# Designing a minibinder against single-stranded DNA-binding protein

The target is single-stranded DNA-binding protein.

Target sequence: MINNVTLVGRLVRDPELKYTASNIANTKVTLAVNRRFKNATGEREADFINLVLWKQNAENFANWMHKGGLVGIVGSIQTRNYENQQGQRVYVTEVLVDHFQSLESRPENQSNQQHPRQPAPVQSRQENPFSNSKPMDISDDELPF

Starting minibinder sequence: DMFLRRLARLLVEAGRMAPYSRFFLRALMRSFRRTYREIKTNPAIGPELAREIEDSMLAVAEDVHDAARRMQ

Co-folded model of the target and the binder:
């Protein structure tokens, strides 16, 4: 059965990076996704989508993205539920992020977070170090048609 | 199909204009292709819903392309 999600939107706040007891990185963030059309009052409504990232994706996302940042997302819907302290069943719907891409132009002001969680620069944008000397170029032959 | 080719062309152009990850663009295109196959083969998906889903895929591809153009 099909379960895939593609989103373009902006972060409503800085990503929240945490680690499990097993030292596995987890990042949670809410994405604001504008609807395609304005409502009757001329305003464009937004949907607020909970994103979850794990492991290297979580660390890379938290290091690179910031509040207000524009991002492209590929992932899938995951659901879970639990009982709270009052015995009520709480339902959670999240998007598990498989891939993301910052869609921002170059930062005009060093992204307002001047203290990245990690000192190391990005390492997961490119798997081929030789491609750094050329713009990324994708032909029709490289895409799955 | 012409629709999938239109989506692919937007992503290829985006990758030429901006240093976007090849893996991201491929993942996005695979998601588009899987979704398109579902709406073409699933009889529970009527033509109105199929059109809305196609419009949503196009909007995502256009947003990626527009972001890439602004980086030029």
């Amino acid at each position: 059965m099909i379960n895939n999600v593609t989103l373009v939107g902006r972060l409503v706040r800085d990503p929240e990076l945490k680690y499990t007891a097993s030292n596995i990185a987890n990042t949670k963030v809410t994405l604001a996704v504008n609807r395609r059309f304005k409502n009757a009052t001329g305003e464009r409504e937004a949907d607020f989508i909970n994103l979850v990232l794990w492991k290297q994706n979580a660390e890379n996302f938290a290091n690179w993205m910031h509040k207000g940042g524009l991002v492209g997302i590929v992932g899938s819907i995951q659901t879970r539920n639990y009982e709270n302290q009052q015995g009520q069943r709480v339902y959670v719907t999240e998007v598990l992020v498989d891939h993301f891409q910052s869609l921002e132009s170059r930062p005009e002001n060093q992204s307002n977070q001047q203290h990245p969680r990690q000192p190391a620069p990005v390492q997961s944008r490119q798997e081929n170090p030789f491609s750094n000397s050329k713009p990324m170029d994708i032909s029709d032959d490289e895409l799955p048609f | 199909d012409m629709f999938l080719r239109r989506l692919a062309r937007l992503l290829v152009e985006a990758g030429r204009m901006a240093p976007y990850s090849r893996f991201f663009l491929r993942a996005l295109m695979r998601s588009f292709r899987r979704t398109y196959r579902e709406i073409k083969t699933n009889p529970a998906i009527g033509p109105e819903l199929a059109r809305e889903i196609e419009d949503s895929m196009l909007a995502v591809a256009e947003d990626v392309h527009d972001a890439a153009r602004r980086m030029q």

All structures and binding effects described here are predicted by computation, and none has been measured.

## Helix 2 and the target's strands

Design 1 introduces F24N + R26M + E38D into the starting binder, the first parent sequence, and is strongly disfavored by the calculation. In the parent, binder Phe24 lies across the target's strands at Gly72, Ile73, Val74, His99, Phe100 and Gln101. Binder Arg26 hydrogen-bonds to the backbone of target Glu142, and binder Glu38 rests on target Ile2. The variant has no reliable binding pose. Exchanging a broad aromatic ring for a small polar amide is a likely cause, although the other mutations may contribute.

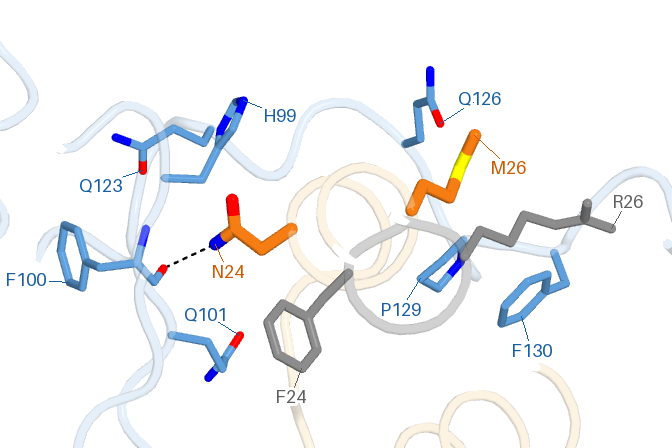
F24N and R26M near target His99, Phe100 and Gln101, with old side chains in gray, new ones in orange and target residues in blue. Only one of the repeated predictions is pictured each time, with dashes for its possible hydrogen bonds; the text follows the consensus of the predictions, so the two can differ.

Design 2, L28F + A67G, is also strongly disfavored. In the parent, binder Leu28 sits against target Thr6 and Val74, and binder Ala67 against target Leu103. No dependable complex emerges after the change. Phenylalanine may be too bulky for the leucine's place, while glycine gives up a methyl contact and tends to loosen a helix.

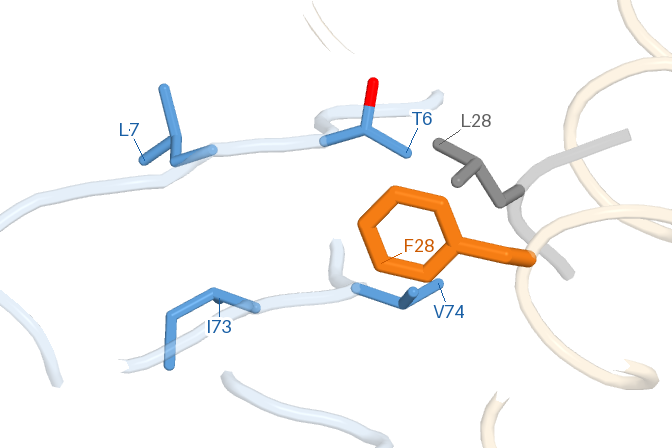
L28F beside target Thr6, Leu7, Ile73 and Val74.

The calculation favors design 3, F23K + R34Q + D63E, which becomes the parent sequence. The binder shifts, and its Lys23 lies against target His99, which the phenylalanine only grazed. Binder Gln34 hydrogen-bonds to target Asn4, an amide pairing with an amide, where arginine made only glancing contact. Binder Glu63 keeps the aspartate's contact with target Val8, and glutamate is generally the better helix former. Any of these could account for the gain.

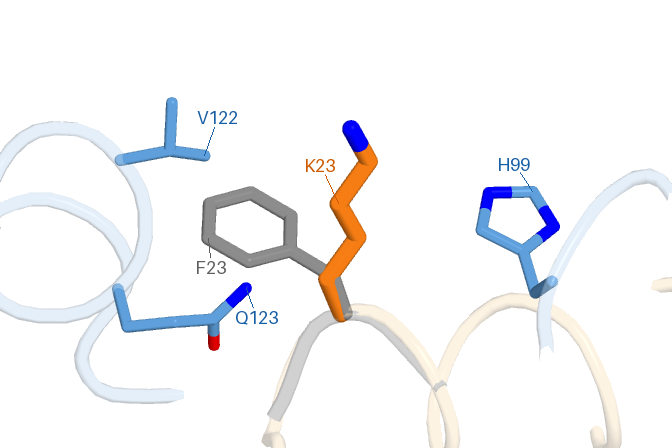
F23K near target His99, Val122 and Gln123, with the old binder superimposed on the new pose.

## The end of helix 3 and the target's Leu103 loop

With S31Y + Q34Y + M71Y, design 4 is strongly disfavored. The parent's Ser31 lightly touches target Asn4, Thr6 and Val74, its Gln34 bonds to target Asn4, and its Met71 lies along target Glu104 and Ser105. With tyrosines at these positions, the binder cannot be placed with confidence. The large, rigid rings may crowd the interface and hold the helices away from the target.

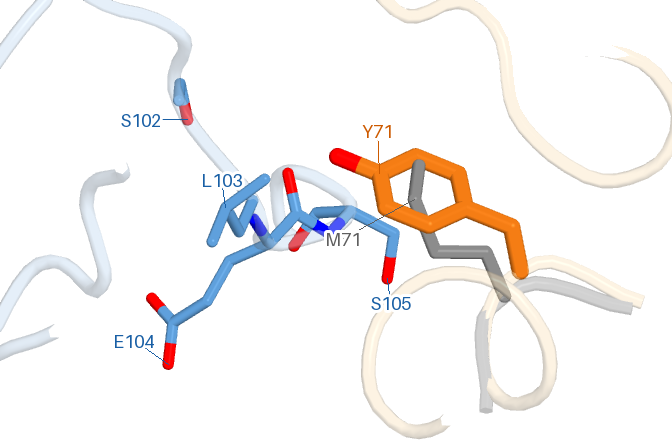
M71Y beside target residues Ser102 to Ser105, with the variant superimposed on the earlier pose.

Design 5 carries R9L + A67V, and the calculation strongly disfavors it. Binder Arg9 has no lasting contact with the target, whereas binder Ala67 meets target Leu103. The variant's pose is unresolved. Valine branches close to the backbone, which suits helices poorly and may obstruct this contact, but leucine at position 9 could also disturb the binder itself.

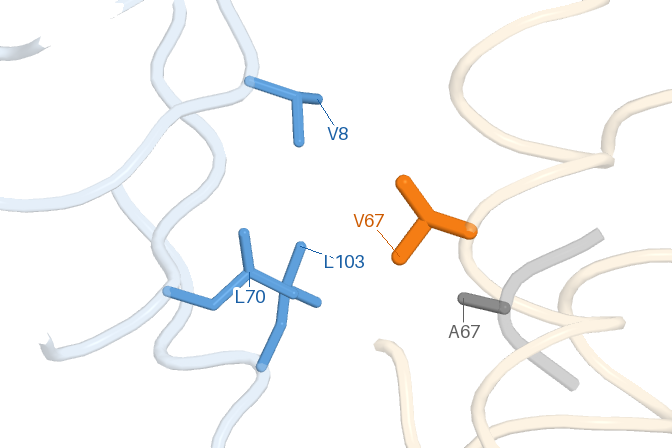
A67V among target Val8, Leu70 and Leu103.

Design 6, S31A + M71Q, is favored and becomes the parent sequence. Binder Gln71 keeps the methionine's contacts with target Glu104 and Ser105 and adds hydrogen bonds to the backbone of target Leu103 and Glu104. Loops often leave backbone groups free, and glutamine offers them an amide on a side chain about as long as methionine's. Binder Ala31 settles against target Asn4, which serine only brushed. The pose also shifts, bringing binder Arg26 against target Phe145, so the benefit cannot be assigned to one contact.

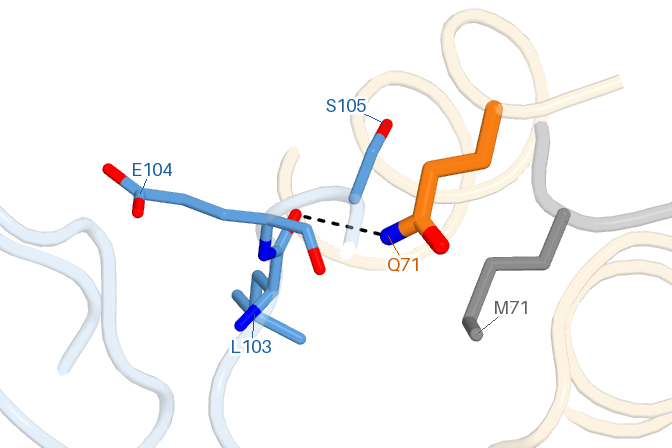
M71Q beside target Leu103, Glu104 and Ser105.

## Helix 1 and the target's tail

Design 7 combines M2L + A8R + E54M and is disfavored by the calculation. Binder Ala8 only skims target Leu143, while the longer Arg8 reaches target Phe145 at the tip of the tail. Binder Arg26 picks up target Pro144, but in the shifted pose binder Gln34 loses its bond to target Asn4. Binder positions 2 and 54 make no stable contact before or after. Added tail contacts do not, in this case, bring a better prediction.

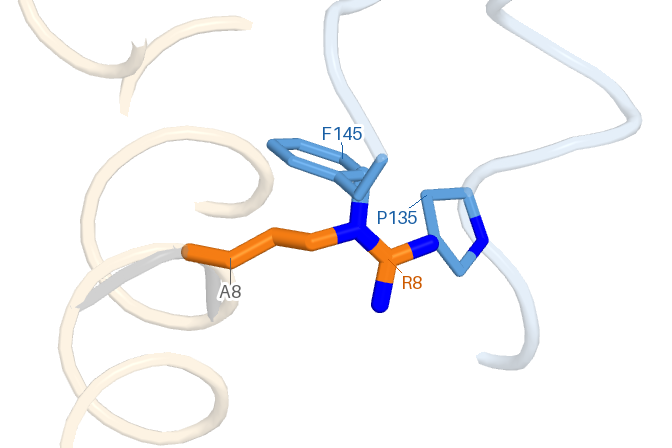
A8R near target Pro135 and Phe145, with the old binder superimposed on the new pose.

Design 8, A8R + E54M, is likewise disfavored. This time binder Arg8 finds no consistent partner, and binder Met54 again has none. As the pose moves, binder Val12 and Arg26 leave target Phe145, and binder Gln34 releases target Asn4. M2L is therefore not required for a setback.

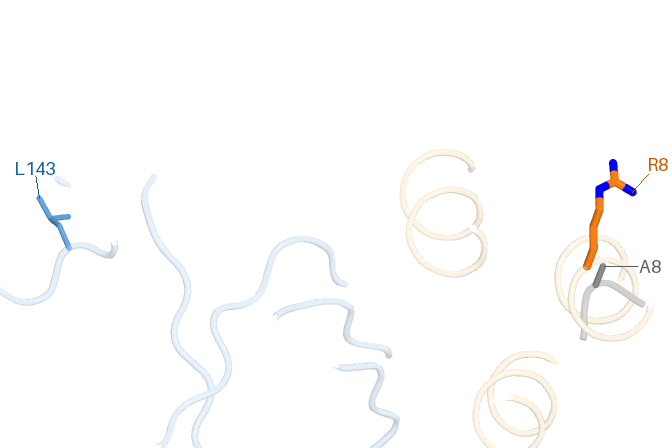
A8R shown with target Leu143.

Design 9, A8R + L49E, is favored, and both mutations pass into the parent sequence. Neither new residue holds a contact with the target, and the shifted binder gives up the same interactions with target Phe145 and Asn4 as design 8. The contacts do not explain the result. Since these two designs share A8R, their difference lies at binder positions 49 and 54. One possibility is that helix 3 benefits from glutamate, in place of a hydrophobic residue, at sites away from the target.

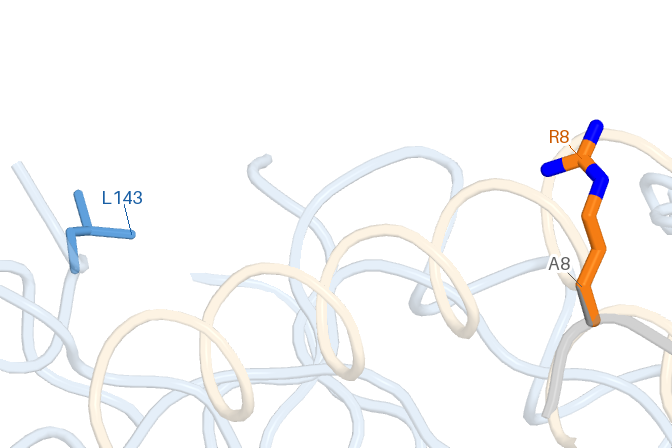
A8R in this design, drawn with target Leu143.

## The flanks of the interface

The calculation strongly disfavors A59W + A67F in design 10. The parent's Ala59 rests against target Arg36 and its Ala67 against target Leu103, and the variant yields no trustworthy pose. Aromatic rings can pair well with arginine and leucine, but only if there is room. A methyl group already reaches the target at each site, so much larger groups probably force helix 3 away.

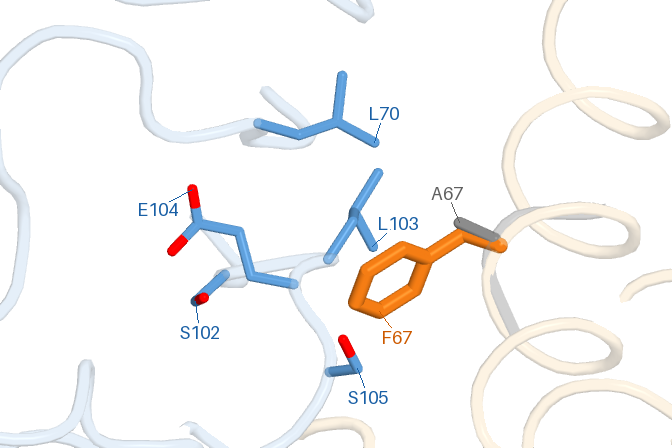
A67F near target Leu70 and Ser102 to Ser105, with the variant superimposed on the earlier pose.

Design 11, P19Q + E38D, is disfavored. Binder Pro19 makes a faint contact with target Gln101 that glutamine does not maintain, while binder Asp38 still meets target Ile2. Elsewhere, binder Arg8 bonds to the backbone of target Phe145, binder Val12 touches that same residue, and binder Val64 reaches target Leu103. These gains leave the decline unexplained. Proline may help shape the binder's loop, and aspartate is a weaker helix former than glutamate.

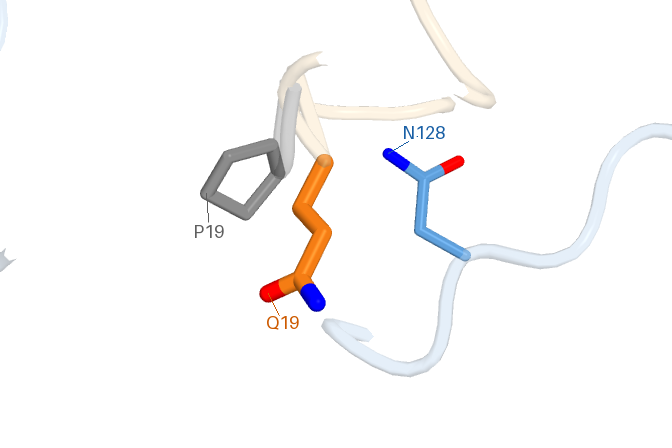
P19Q near target Asn128, with the old binder superimposed on the new pose.

## Helix 2 and the loop before it

Design 12 makes A27S + A31Q + S56G and is strongly disfavored. Binder Ser27 retains the alanine's contact with target His99, and binder Gly56 loses the serine's slight touch on target Arg36. Binder Gln31 extends beyond target Asn4 to Thr6 and Val74, and hydrogen-bonds to the backbone of target Val5 and Gly75. Binder Gln34 also regains target Asn4. The new bonds may fail to repay the cost of burying a larger polar group, and serine and glycine may weaken their helices.

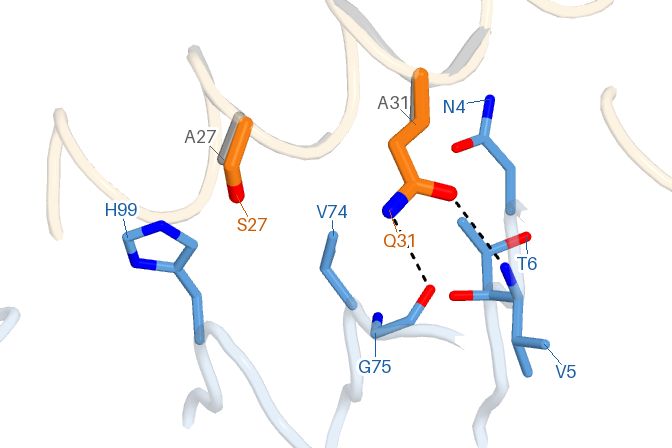
A31Q and A27S near target Asn4, Thr6, Val74 and His99, with the old binder superimposed on the new pose.

Y20F + A31S, design 13, is disfavored by the calculation. Binder Phe20 covers target Gln101 and Leu103 as tyrosine does, but binder Ser31 makes only light contact where alanine sat against target Asn4. That asparagine gains a hydrogen bond from binder Gln34 and loses one from binder Thr35. Together with design 6, this suggests that alanine suits position 31, although the missing tyrosine hydroxyl could also matter.

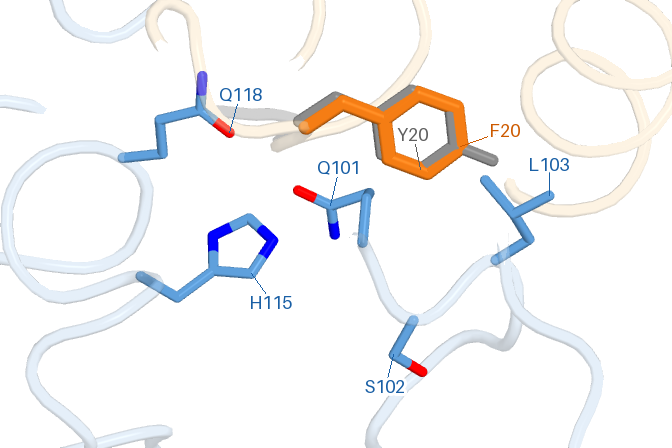
Y20F near target Gln101, Ser102 and Leu103, with the old binder superimposed on the new pose.

Design 14, P19I + A27L, is strongly disfavored. Binder Ile19 trades the proline's faint contact with target Gln101 for target Lys134 and Pro135. Binder Leu27 still touches target His99, but binder Phe24, a helical turn away, loses target Ile73, His99 and Phe100. A plausible reading is that leucine acts as a wedge, lifting the ring partly off the strands.

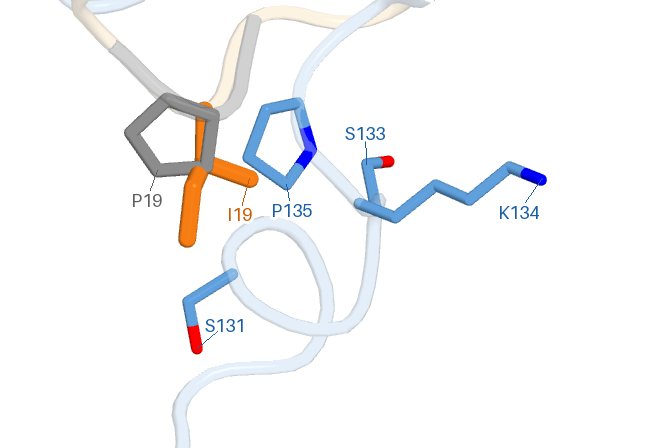
P19I near target Ser131, Ser133, Lys134 and Pro135, with the old binder superimposed on the new pose.

## The surface around target Val74 and His99

In design 15, F24K + L28A + E63Y is strongly disfavored. The parent's Phe24 and Leu28 form a hydrophobic patch over target Val74 and its neighbors, and its Glu63 lies against target Val8. No convincing pose is found for the variant. Lysine would bring a charge into the patch, alanine would leave a gap, and tyrosine would add bulk beside it.

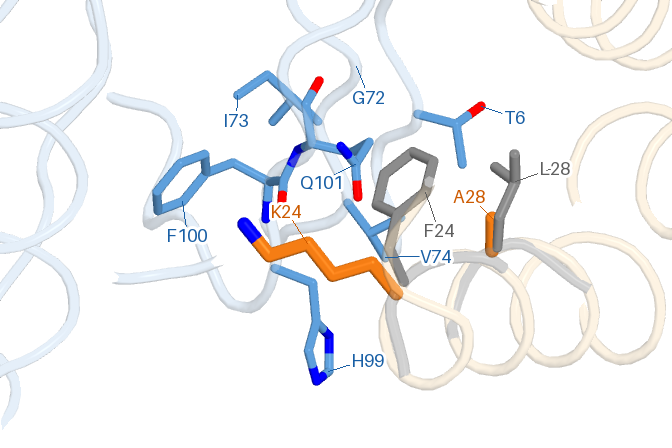
F24K and L28A near target Thr6, Val74 and His99 to Gln101, with the variant superimposed on the earlier pose.

The calculation also strongly disfavors design 16, A27Y + E38L. Binder Tyr27 and Leu38 keep their predecessors' partners, target His99 and Ile2. The pose shifts, and binder Gln34 gains contact with target Ile2 and a bond to target Asn4. Nothing in these contacts accounts for so large a decline. Serine, leucine and tyrosine at binder position 27 all occur in poor designs, which is consistent with a preference for a small nonpolar residue.

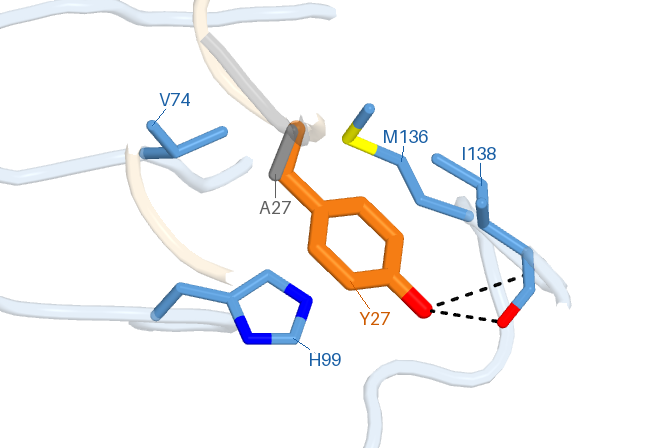
A27Y near target Val74, His99, Met136 and Ile138, with the old binder superimposed on the new pose.

Design 17, F24H + Q71S, is strongly disfavored. It alters both the binder's ring on the target's strands and its amide at the backbone of target Leu103 and Glu104, and the resulting pose is too uncertain to interpret. Histidine is aromatic but smaller and more polar than phenylalanine, and serine is probably too short to reproduce the glutamine's bonds.

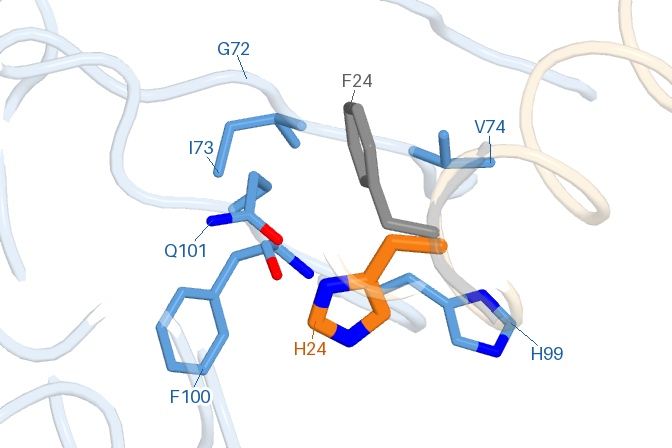
F24H near target Gly72 to Val74 and His99 to Gln101, with the variant superimposed on the earlier pose.

## The target's Arg36 loop and Gln101

A18G + A59Q makes design 18, which the calculation strongly disfavors. Binder position 18 stays clear of the target, and binder Gln59 meets target Arg36 as alanine does, though in a shifted pose. The contacts offer little explanation. Glycine may make the binder's loop too flexible, or the longer glutamine may displace helix 3.

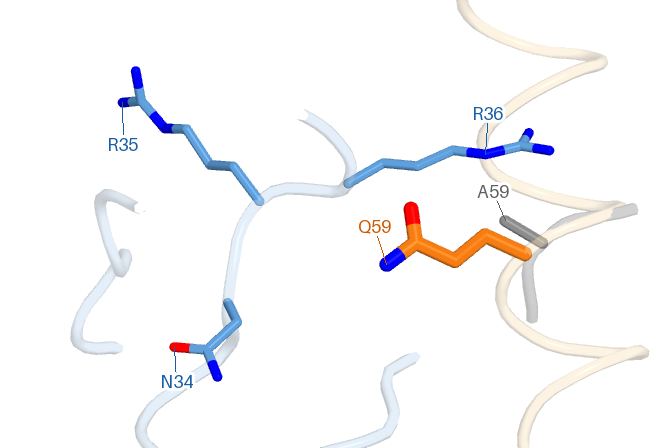
A59Q beside target Asn34, Arg35 and Arg36.

Design 19, Y20L + E63R, is strongly disfavored. Binder Leu20 keeps target Gln101 but loses target Leu103, both of which an aromatic ring covers. Binder Arg63 remains against target Val8 and bonds to the backbone of target Asn34, while binder Arg8 reaches target Leu143. The reduced coverage may be costly, as may a positive charge so near the target's Arg35 and Arg36.

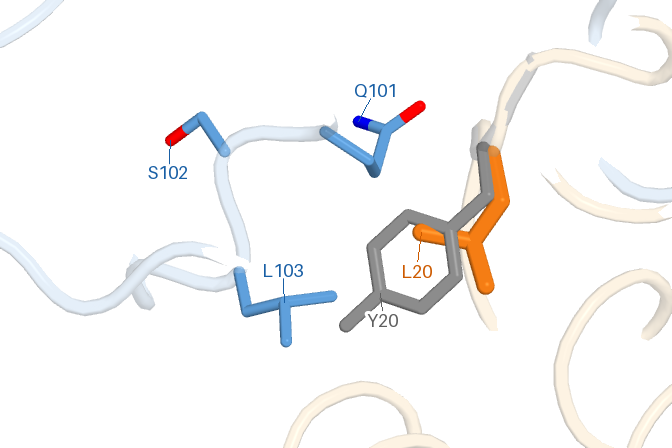
Y20L near target Gln101, Ser102 and Leu103, with the old binder superimposed on the new pose.

## What the target asks of a binder

The best sequence is design 9, which carries A8R + F23K + S31A + R34Q + L49E + D63E + M71Q. The calculation strongly favors it over the start and models its interface with confidence.

Final minibinder sequence: DMFLRRLRRLLVEAGRMAPYSRKFLRALMRAFRQTYREIKTNPAIGPEEAREIEDSMLAVAEEVHDAARRQQ

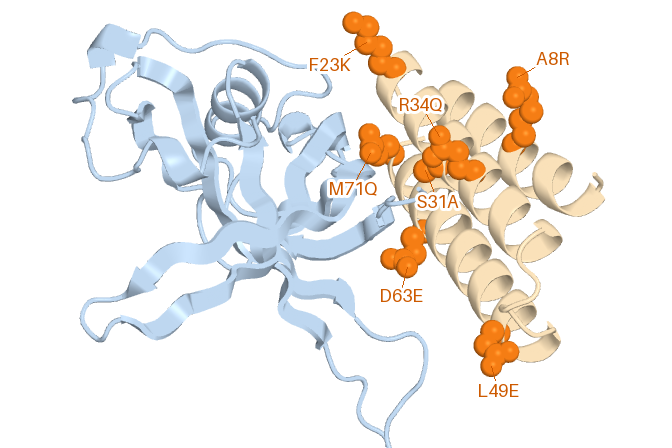
The final complex, with the target in pale blue, the binder in pale orange and side chains that differ from the start as orange spheres.

The predictions favor a hydrophobic center on the target's strands, although each preference is inferred from mutations made in combination. Binder Phe24 covers the target's Gly72 to Val74 and His99 to Gln101, and every design replacing it with a polar or charged residue loses a reliable pose. Binder Leu28, Phe32 and Val60 gather around target Thr6. Binder Tyr20 spans target Gln101 and Leu103, while the backbone of binder Ser21 bonds to target Gln101.

Around this center, the predictions favor alanine at binder positions 27, 31, 59 and 67, facing target His99, Asn4, Arg36 and Leu103 respectively. At the edges they favor polar side chains of suitable reach: binder Gln71 for the backbone of target Leu103 and Glu104, binder Thr35 for target Asn4, and binder Glu38 and Glu63 lying against target Ile2 and Val8.

The calculated results argue against bulk at the alanine sites, polarity at binder position 24 and new glycines in the binder. They also give little reason to pursue the target's tail, whose contacts come and go and are absent from the final modelled interface. An extra contact or hydrogen bond is not enough on its own, and the predictions favor preserving the close fit of the helices against the target's strands.